# Design review: a nanobody against a phage ABA sandwich domain-containing protein

## The starting design

The target was a phage ABA sandwich domain-containing protein. All structures and binding outcomes described here came from computational prediction, and none was measured.

Target sequence: MNMGLNERRKIKEMQEVTLPGRVKEIEEICGAPIPYQVDWESMADDGQALNFVDNISCHRLNMALRMICQDDMGKQAVREGLKEVKLKNVKDRESMSLSFTGGVLEMHCAYALGAGGMFSDGEIRQLLEQRL

Starting nanobody: QVQLVESGGGLVQAGGSLRLSCAASGSDGSILFMGWYRQAPGKERELVAAITSDGTINYADSVKGRFTISRDNAKNTVYLQMNSLKPEDTAVYYCNFLFLKRDGDTIKPKSYWGKGTPVTVSS

Computed backbone of the complex, before any changes:
């Protein structure tokens, strides 16, 4: 199923500009680029979800990483332990989940709901710190 | 276990005011969402007002300007001040808290509902 032109343009911008910028920021924070894998269809299928992915997931993760990476031990733990970030949109709060298994941080957020559909940087930090 | 207890409902004349309270006993992680819903007989439950964890507030169009939601984080309590009440506001009012509960390597929401507090607005 083809997405609309506006959605395809936003996705391309995110793939070519927004996400690479956030990966570079992660590299500055911890010393390694950590890649994203995004379920774009889930984002495009839900109103304004694409507009909030960067703030709700990418920004919050990097806030958490800055706190974890205040010393060399934290930076090393992230470089060795965080392999990939997976993002998926869900339509309602009840379907949200945040998990960290096998080096993969997986965020299922209700992006179209804004602040009511996100995990805080503190929650992300706590989950990572327990397993890194 | 979390239990939610609503209070403050009752019978009031049109144009009057009521203040609903909902207190959570216990905790099951951080609170993502606190809200008030209402359900009139024969109708679907509808969102009336909500506060998200970042302090953002939303109201149903039918109550904007008349109802005010607020919270007391120290008491895990949410309030609904209902002014200029109309017969159309007659319903059972329910509070809903959505907690972000940790279970091993995963954080997921868990929803709790109160038993409801009846509000009747007479003309």
């Amino acid at each position: 199923m083809n997405m609309g032109l506006n959605e395809r343009r936003k996705i391309k911008e995110m793939q070519e500009v927004t996400l690479p910028g956030r990966v570079k920021e992660i590299e500055e924070i911890c010393g390694a680029p950590i890649p994203y894998q995004v379920d774009w269809e889930s984002m495009a299928d839900d109103g304004q979800a694409l507009n909030f992915v960067d703030n709700i997931s990418c920004h919050r993760l990097n806030m958490a990483l800055r706190m974890i990476c205040q010393d060399d031990m934290g930076k090393q733990a992230v470089r060795e332990g965080l392999k990939e970030v997976k993002l998926k949109n869900v339509k309602d709060r009840e379907s949200m989940s945040l998990s960290f298994t096998g080096g993969v941080l997986e965020m299922h957020c209700a992006y179209a709901l804004g602040a009511g559909g996100m995990f805080s940087d503190g929650e992300i930090r706590q989950l990572l710190e327990q397993r890194l | 276990q979390v239990q939610l207890v609503e209070s403050g409902g009752g019978l009031v004349q049109a144009g009057g005011s009521l203040r609903l309270s909902c207190a959570a006993s216990g905790s099951d992680g951080s609170i993502l969402f606190m809200g008030w819903y209402r359900q009139a007989p024969g109708k679907e439950r509808e969102l009336v007002a909500a506060i998200t964890s970042d302090g953002t507030i939303n109201y149903a169009d039918s109550v904007k300007g008349r109802f005010t939601i607020s919270r007391d984080n120290a008491k895990n309590t949410v309030y609904l001040q209902m002014n200029s009440l109309k017969p159309e506001d007659t319903a059972v009012y329910y509070c809903n808290f959505l907690f972000l509960k940790r279970d091993g390597d995963t954080i997921k929401p868990k929803s709790y509902w109160g038993k409801g507090t009846p509000v009747t607005v007479s003309s």

Numbering is sequential along each chain and follows no antibody scheme. Residues are the nanobody's unless marked as the target's.

CDR3 lay along a target strand, with backbone hydrogen bonds from Asp105 to target Phe100 and from Ile107 to target Leu98. Leu100 and Ile107 rested against target Phe119, and Asp105 formed a salt bridge with target Arg131. CDR1 reached target Arg93, Met96, Gly116 and Glu123, while CDR2 met target Ala115 and Gly116. Each round mutated the best design so far, called the reference, and was compared with it.

## The flanking helices and the strand edge

Round 1 introduced Leu32Val/Arg102Lys. Leu32 had touched target Met96 and Gly116, and Arg102 had lain against target Leu127 while hydrogen-bonding to target Gln130. Predicted affinity decreased, and the pair was dropped. Lys102 kept the hydrogen bond, but Val32 only grazed target Glu123, and Ser30, Thr52 and Asp54 lost contacts. Either shorter side chain may have loosened the fit.

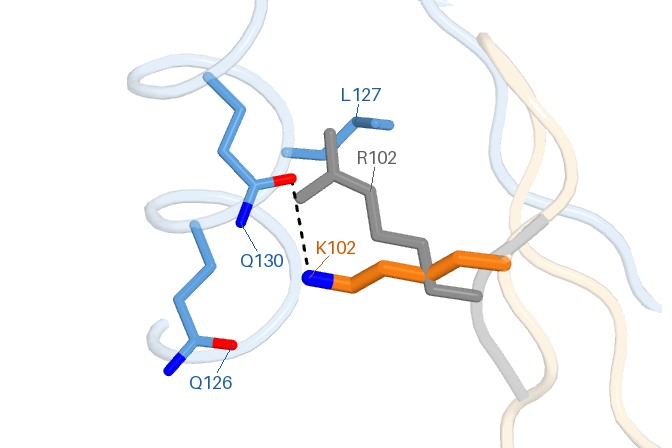
Arg102Lys beside target Gln126, Leu127 and Gln130, with the old side chain gray, the new one orange and target residues blue. Dashes in these pictures mark polar contacts in a single prediction; some don't hold up in repeat predictions, and the text doesn't count them.

Round 2, Asp54Arg/Asp105Arg, reversed the charges next to target Ala115 and Arg131. The result was a decrease in predicted affinity, so the reference stood. Arg105 kept the backbone bond but faced target Arg131 without a salt bridge, and Arg54 lay near target Arg60. Repulsion between positive charges at one or both sites was the likely cause.

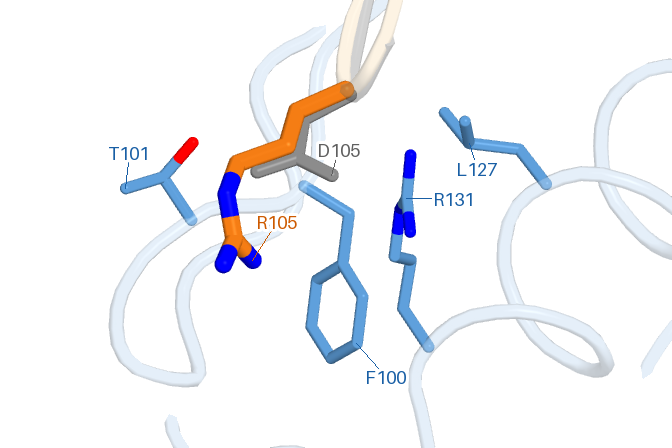
Asp105Arg with target Phe100, Thr101, Leu127 and Arg131.

Round 3 tested Lys108Ser, at a residue in contact with target Ser97. Predicted affinity was essentially unchanged, and the mutation was not kept. Serine made the same contact and Ile107 gained one with target Leu127, suggesting that the lysine's charge and length contributed little.

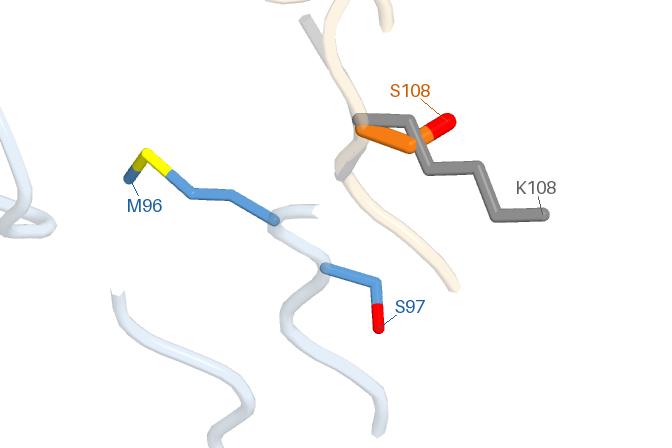
Lys108Ser beside target Met96 and Ser97.

Round 4 combined Phe33Leu/Leu98Ala/Gly104Asp. Phe33 and Leu98 had leaned on target Arg93, while Gly104 had brushed target Leu127 and Arg131. Predicted affinity held about level, leaving the reference in place. Ala98 still reached target Arg93, Leu33 hardly did, and Asp104 found no lasting partner. New contacts, including Pro109 with target Arg93, may have offset the losses in CDR1.

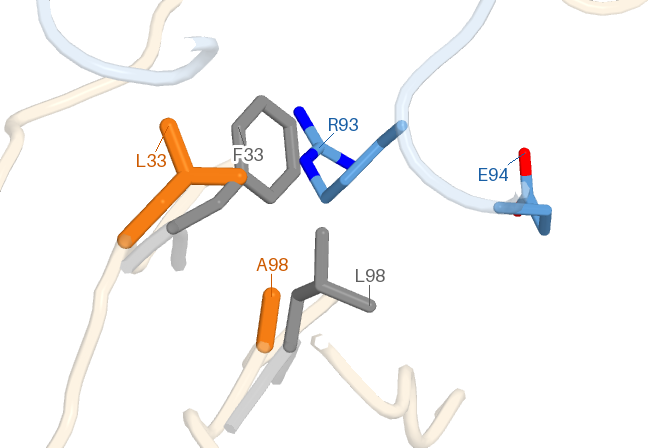
Leu98Ala and Phe33Leu near target Arg93 and Glu94.

## Around target Phe119 and Glu123

Round 5 made the single mutation Leu100Gln, where leucine had rested on target Phe119. Predicted affinity decreased sharply, and leucine stayed. The variant could not be placed reliably on the target, so its contacts were unknown. A polar amide was probably a poor substitute for a hydrocarbon side chain against this aromatic ring.

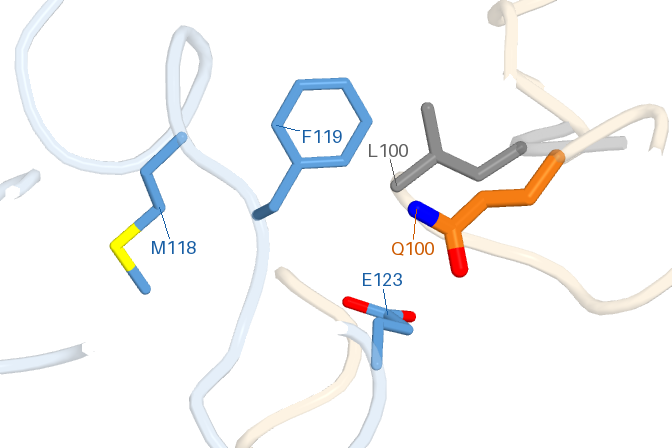
The Leu100Gln site with target Met118, Phe119 and Glu123.

Round 6 brought in Thr106Val/Ile107Leu. Thr106 had contacted target Ser99, and Ile107 had spanned target Leu98, Phe119 and Glu123. The pair decreased predicted affinity and was discarded. Val106 kept its contact and Leu107 its backbone bond, but the leucine traded target Phe119 and Glu123 for target Leu127, and some CDR1 and CDR2 contacts vanished. Isoleucine's branching may suit this patch better, although neither mutation was tested alone.

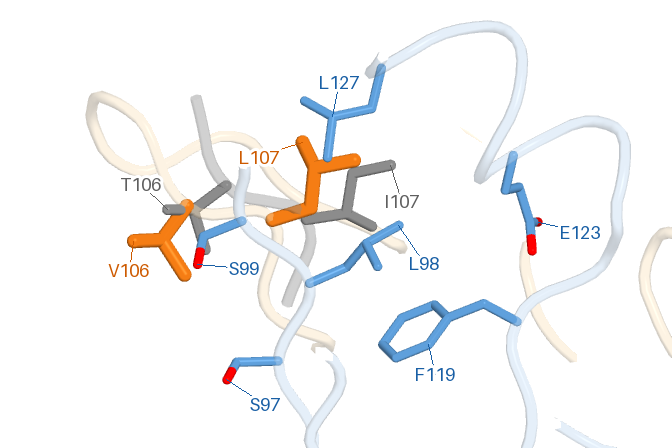
Ile107Leu and Thr106Val with target Leu98, Ser99, Phe119, Glu123 and Leu127.

Round 7 tested Ser30Arg/Phe33Arg/Arg102Leu. Ser30 had hydrogen-bonded to target Glu123, Phe33 had touched target Arg93, and Arg102 had engaged target Leu127 and Gln130. Predicted affinity increased, and this design became the reference. Arg30 formed a salt bridge with target Glu123 and a hydrogen bond to the backbone of target Met118, while Arg33 paired with target Glu94. Leu102 made only glancing contacts, but the Gly104 backbone bonded to target Gln130. Leu32 and Thr52 now lay against target Arg93. The new charge pairs plausibly drove the gain, though no mutation was isolated.

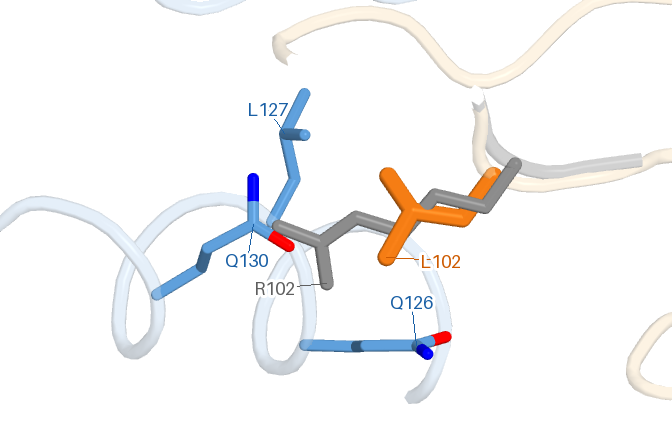
Arg102Leu beside target Gln126, Leu127 and Gln130.

Round 8 applied Leu100Ile/Gly104Ser to residues contacting target Phe119 and Gln130, respectively. A decrease in predicted affinity ruled the pair out. Ile100 still met target Phe119, but Ser104 lacked the backbone hydrogen bond and Asp105 lost its salt bridge. Altered branching at 100 or reduced flexibility at 104 may have shifted the loop.

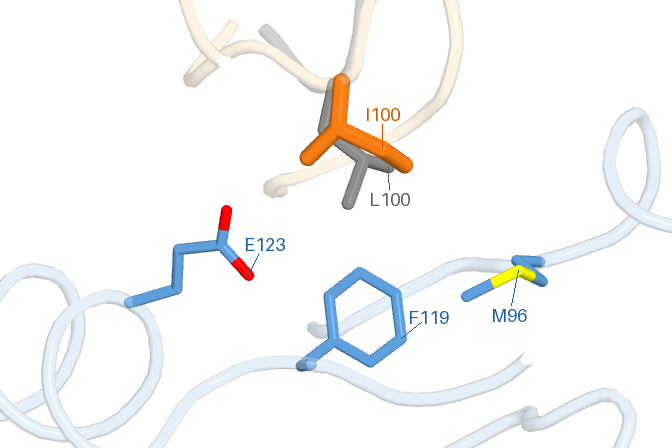
Leu100Ile with target Met96, Phe119 and Glu123.

## The target's Arg93 face and the strand pairing

Round 9, Leu32Phe/Thr52Phe, enlarged two residues lying against target Arg93. Predicted affinity decreased, and neither was retained. Both rings kept that contact, Phe32 added target Met96 and Gly116, and Asp54 bonded to the backbone of target Gly116. These added contacts did not explain the decrease.

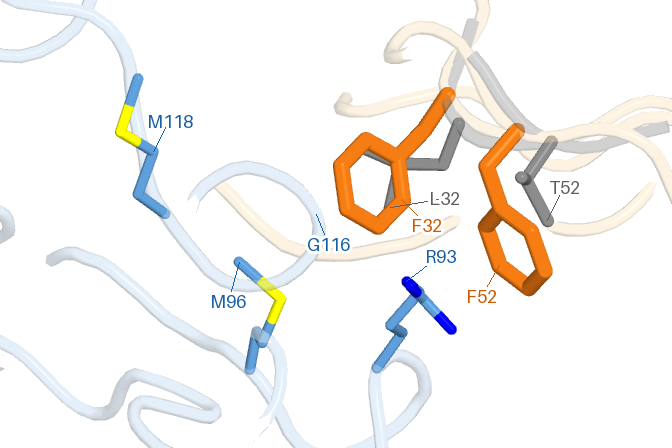
Leu32Phe and Thr52Phe with target Arg93, Met96, Gly116 and Met118.

Round 10 introduced Asp105Val/Thr106Met/Pro109His. Asp105 had bonded to target Phe100 and Arg131, Thr106 had touched target Ser99, and Pro109 had sat against target Glu94 and Met96. There was a large decrease in predicted affinity, and the set was rejected. No dependable binding geometry emerged. Losing proline's rigidity while changing two strand-pairing positions may have disrupted CDR3, but the blame could not be divided.

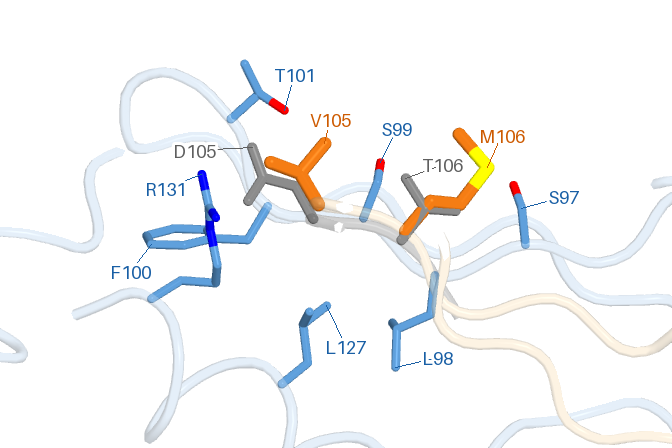
The Asp105Val and Thr106Met sites with target Ser97 to Thr101, Leu127 and Arg131.

Round 11 paired Asn58Thr/Asp105Asn, changing a residue with no stable target contact and the salt-bridge partner of target Arg131. Predicted affinity stayed much the same, and the reference was retained. Thr58 remained unengaged. Asn105 kept the backbone bond, touched target Arg131 and hydrogen-bonded to target Thr101, while Gly104 lost its bond. The salt bridge therefore seemed replaceable by neutral polar contacts.

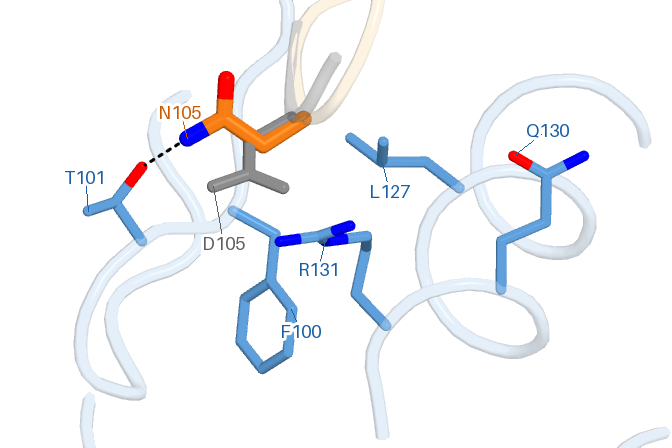
Asp105Asn with target Phe100, Thr101, Gln130 and Arg131.

Round 12 tried Asp105Asn/Ile107Ser, again changing the partner of target Arg131, along with the residue covering target Leu98, Phe119 and Glu123. This time predicted affinity decreased, and the pair was dropped. Asn105 behaved as before. Ser107 kept its backbone bond and packing with target Leu98 but lost the other two contacts. Given round 11, the loss of hydrophobic bulk at 107 was the probable cause.

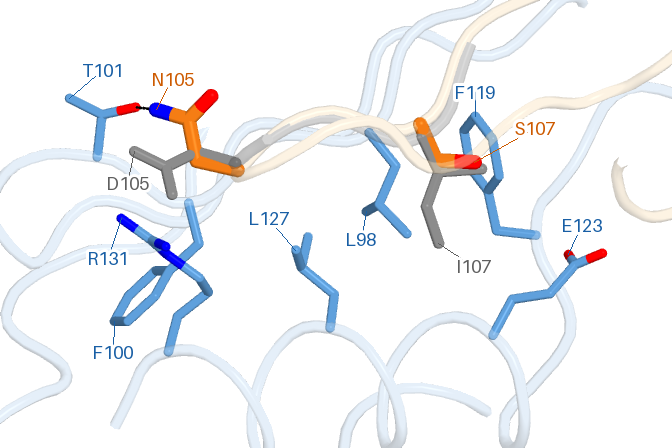
Asp105Asn and Ile107Ser with target Leu98, Phe100, Phe119, Glu123 and Arg131.

Round 13 made Thr56Ile, at a CDR2 position with no persistent target contact. The mutation increased predicted affinity and joined the reference. Ile56 only skimmed target Arg93, but Asp54 gained a salt bridge to that arginine. The benefit may thus have been indirect, through the positioning of CDR2.

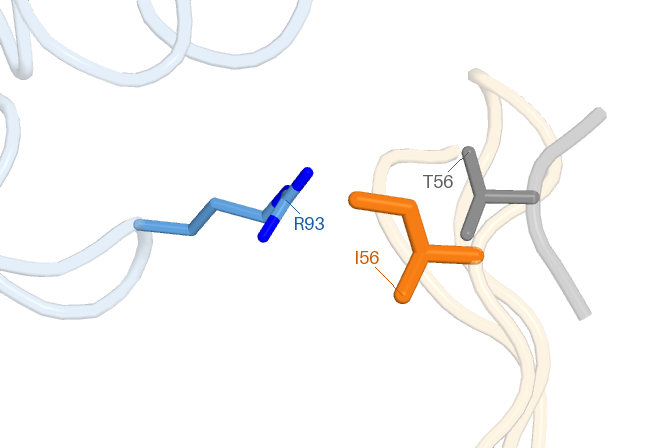
Thr56Ile near target Arg93.

Round 14 combined Thr52Gln/Asp54Gln/Leu102Ser. Thr52 and Asp54 had engaged target Arg93, Asp54 had also touched target Gly116, and Leu102 had rested on target Gln126. Predicted affinity decreased, so the reference stood. Gln52 hydrogen-bonded to target Arg93, but Gln54 lost the salt bridge, Ser102 scarcely reached the target, and Gly104 lost its bond. The new hydrogen bond apparently could not make up for the lost charge pair and packing.

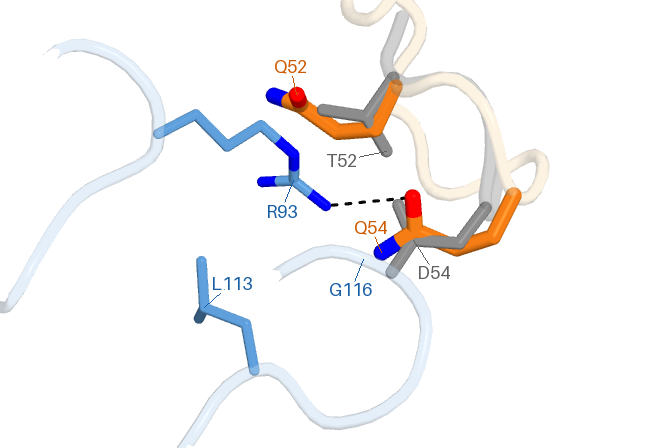
Asp54Gln and Thr52Gln with target Arg93, Leu113 and Gly116.

## The edges of the CDR3 footprint

Round 15 tested Arg30Lys/Leu102Val. Arg30 had linked target Glu123 and the target Met118 backbone, while Leu102 had met target Gln126. Predicted affinity decreased steeply, and both mutations were discarded. Lys30 made neither of arginine's bonds, Val102 had no lasting contact, and Leu32 and Gly104 lost theirs. Lysine's single amine probably could not span two partners as arginine's guanidinium group did, though valine may have contributed.

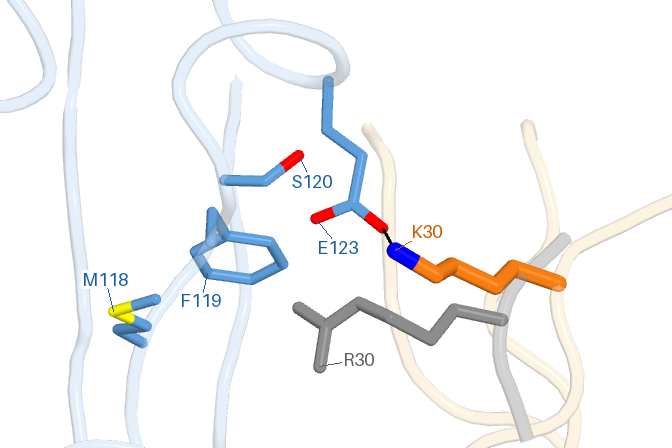
Arg30Lys with target Met118, Phe119, Ser120 and Glu123.

Round 16 introduced Phe99Ile/Lys108Phe. Phe99 had made no consistent target contact, and Lys108 had touched target Ser97. An increase in predicted affinity made this the reference. Ile99 stayed unengaged, Phe108 lightly brushed target Met96 and Ser97, and Leu98 regained contact with target Arg93. These small changes did not clearly account for the gain.

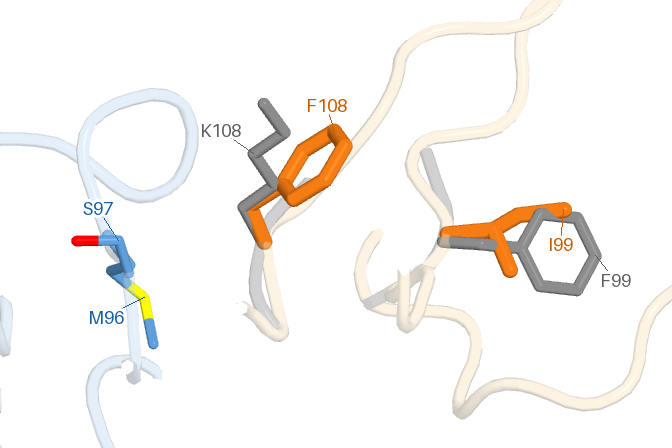
Lys108Phe and Phe99Ile with target Met96 and Ser97.

## The whole interface

The best design came from round 16 and carried Ser30Arg/Phe33Arg/Thr56Ile/Phe99Ile/Arg102Leu/Lys108Phe. Its interface was confidently modelled, and its predicted affinity was far above that of the start.

Final nanobody: QVQLVESGGGLVQAGGSLRLSCAASGSDGRILRMGWYRQAPGKERELVAAITSDGIINYADSVKGRFTISRDNAKNTVYLQMNSLKPEDTAVYYCNFLILKLDGDTIFPKSYWGKGTPVTVSS

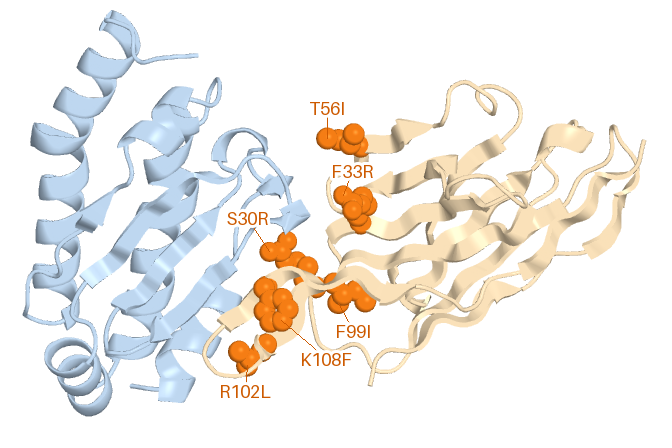
The final complex, with the target pale blue, the nanobody pale orange and side chains that differ from the start as orange spheres.

The predictions favored a CDR3 whose backbone paired with target Leu98 and Phe100, with hydrophobic Leu100 and Ile107 against target Phe119 and with Thr106 and Pro109 retained. Around that core they favored complementary charges: Arg30 for target Glu123, Arg33 for target Glu94, and Asp54 for target Arg93, apparently helped by Ile56. Position 105 accepted aspartate or asparagine, and position 108 tolerated varied side chains.

The predictions disfavored polar residues at 100 or 107, arginines facing the target's arginines, and paired aromatic rings at 32 and 52. Even conservative swaps at 30, 100 and 107 accompanied lower predicted affinity, although each came with a second mutation.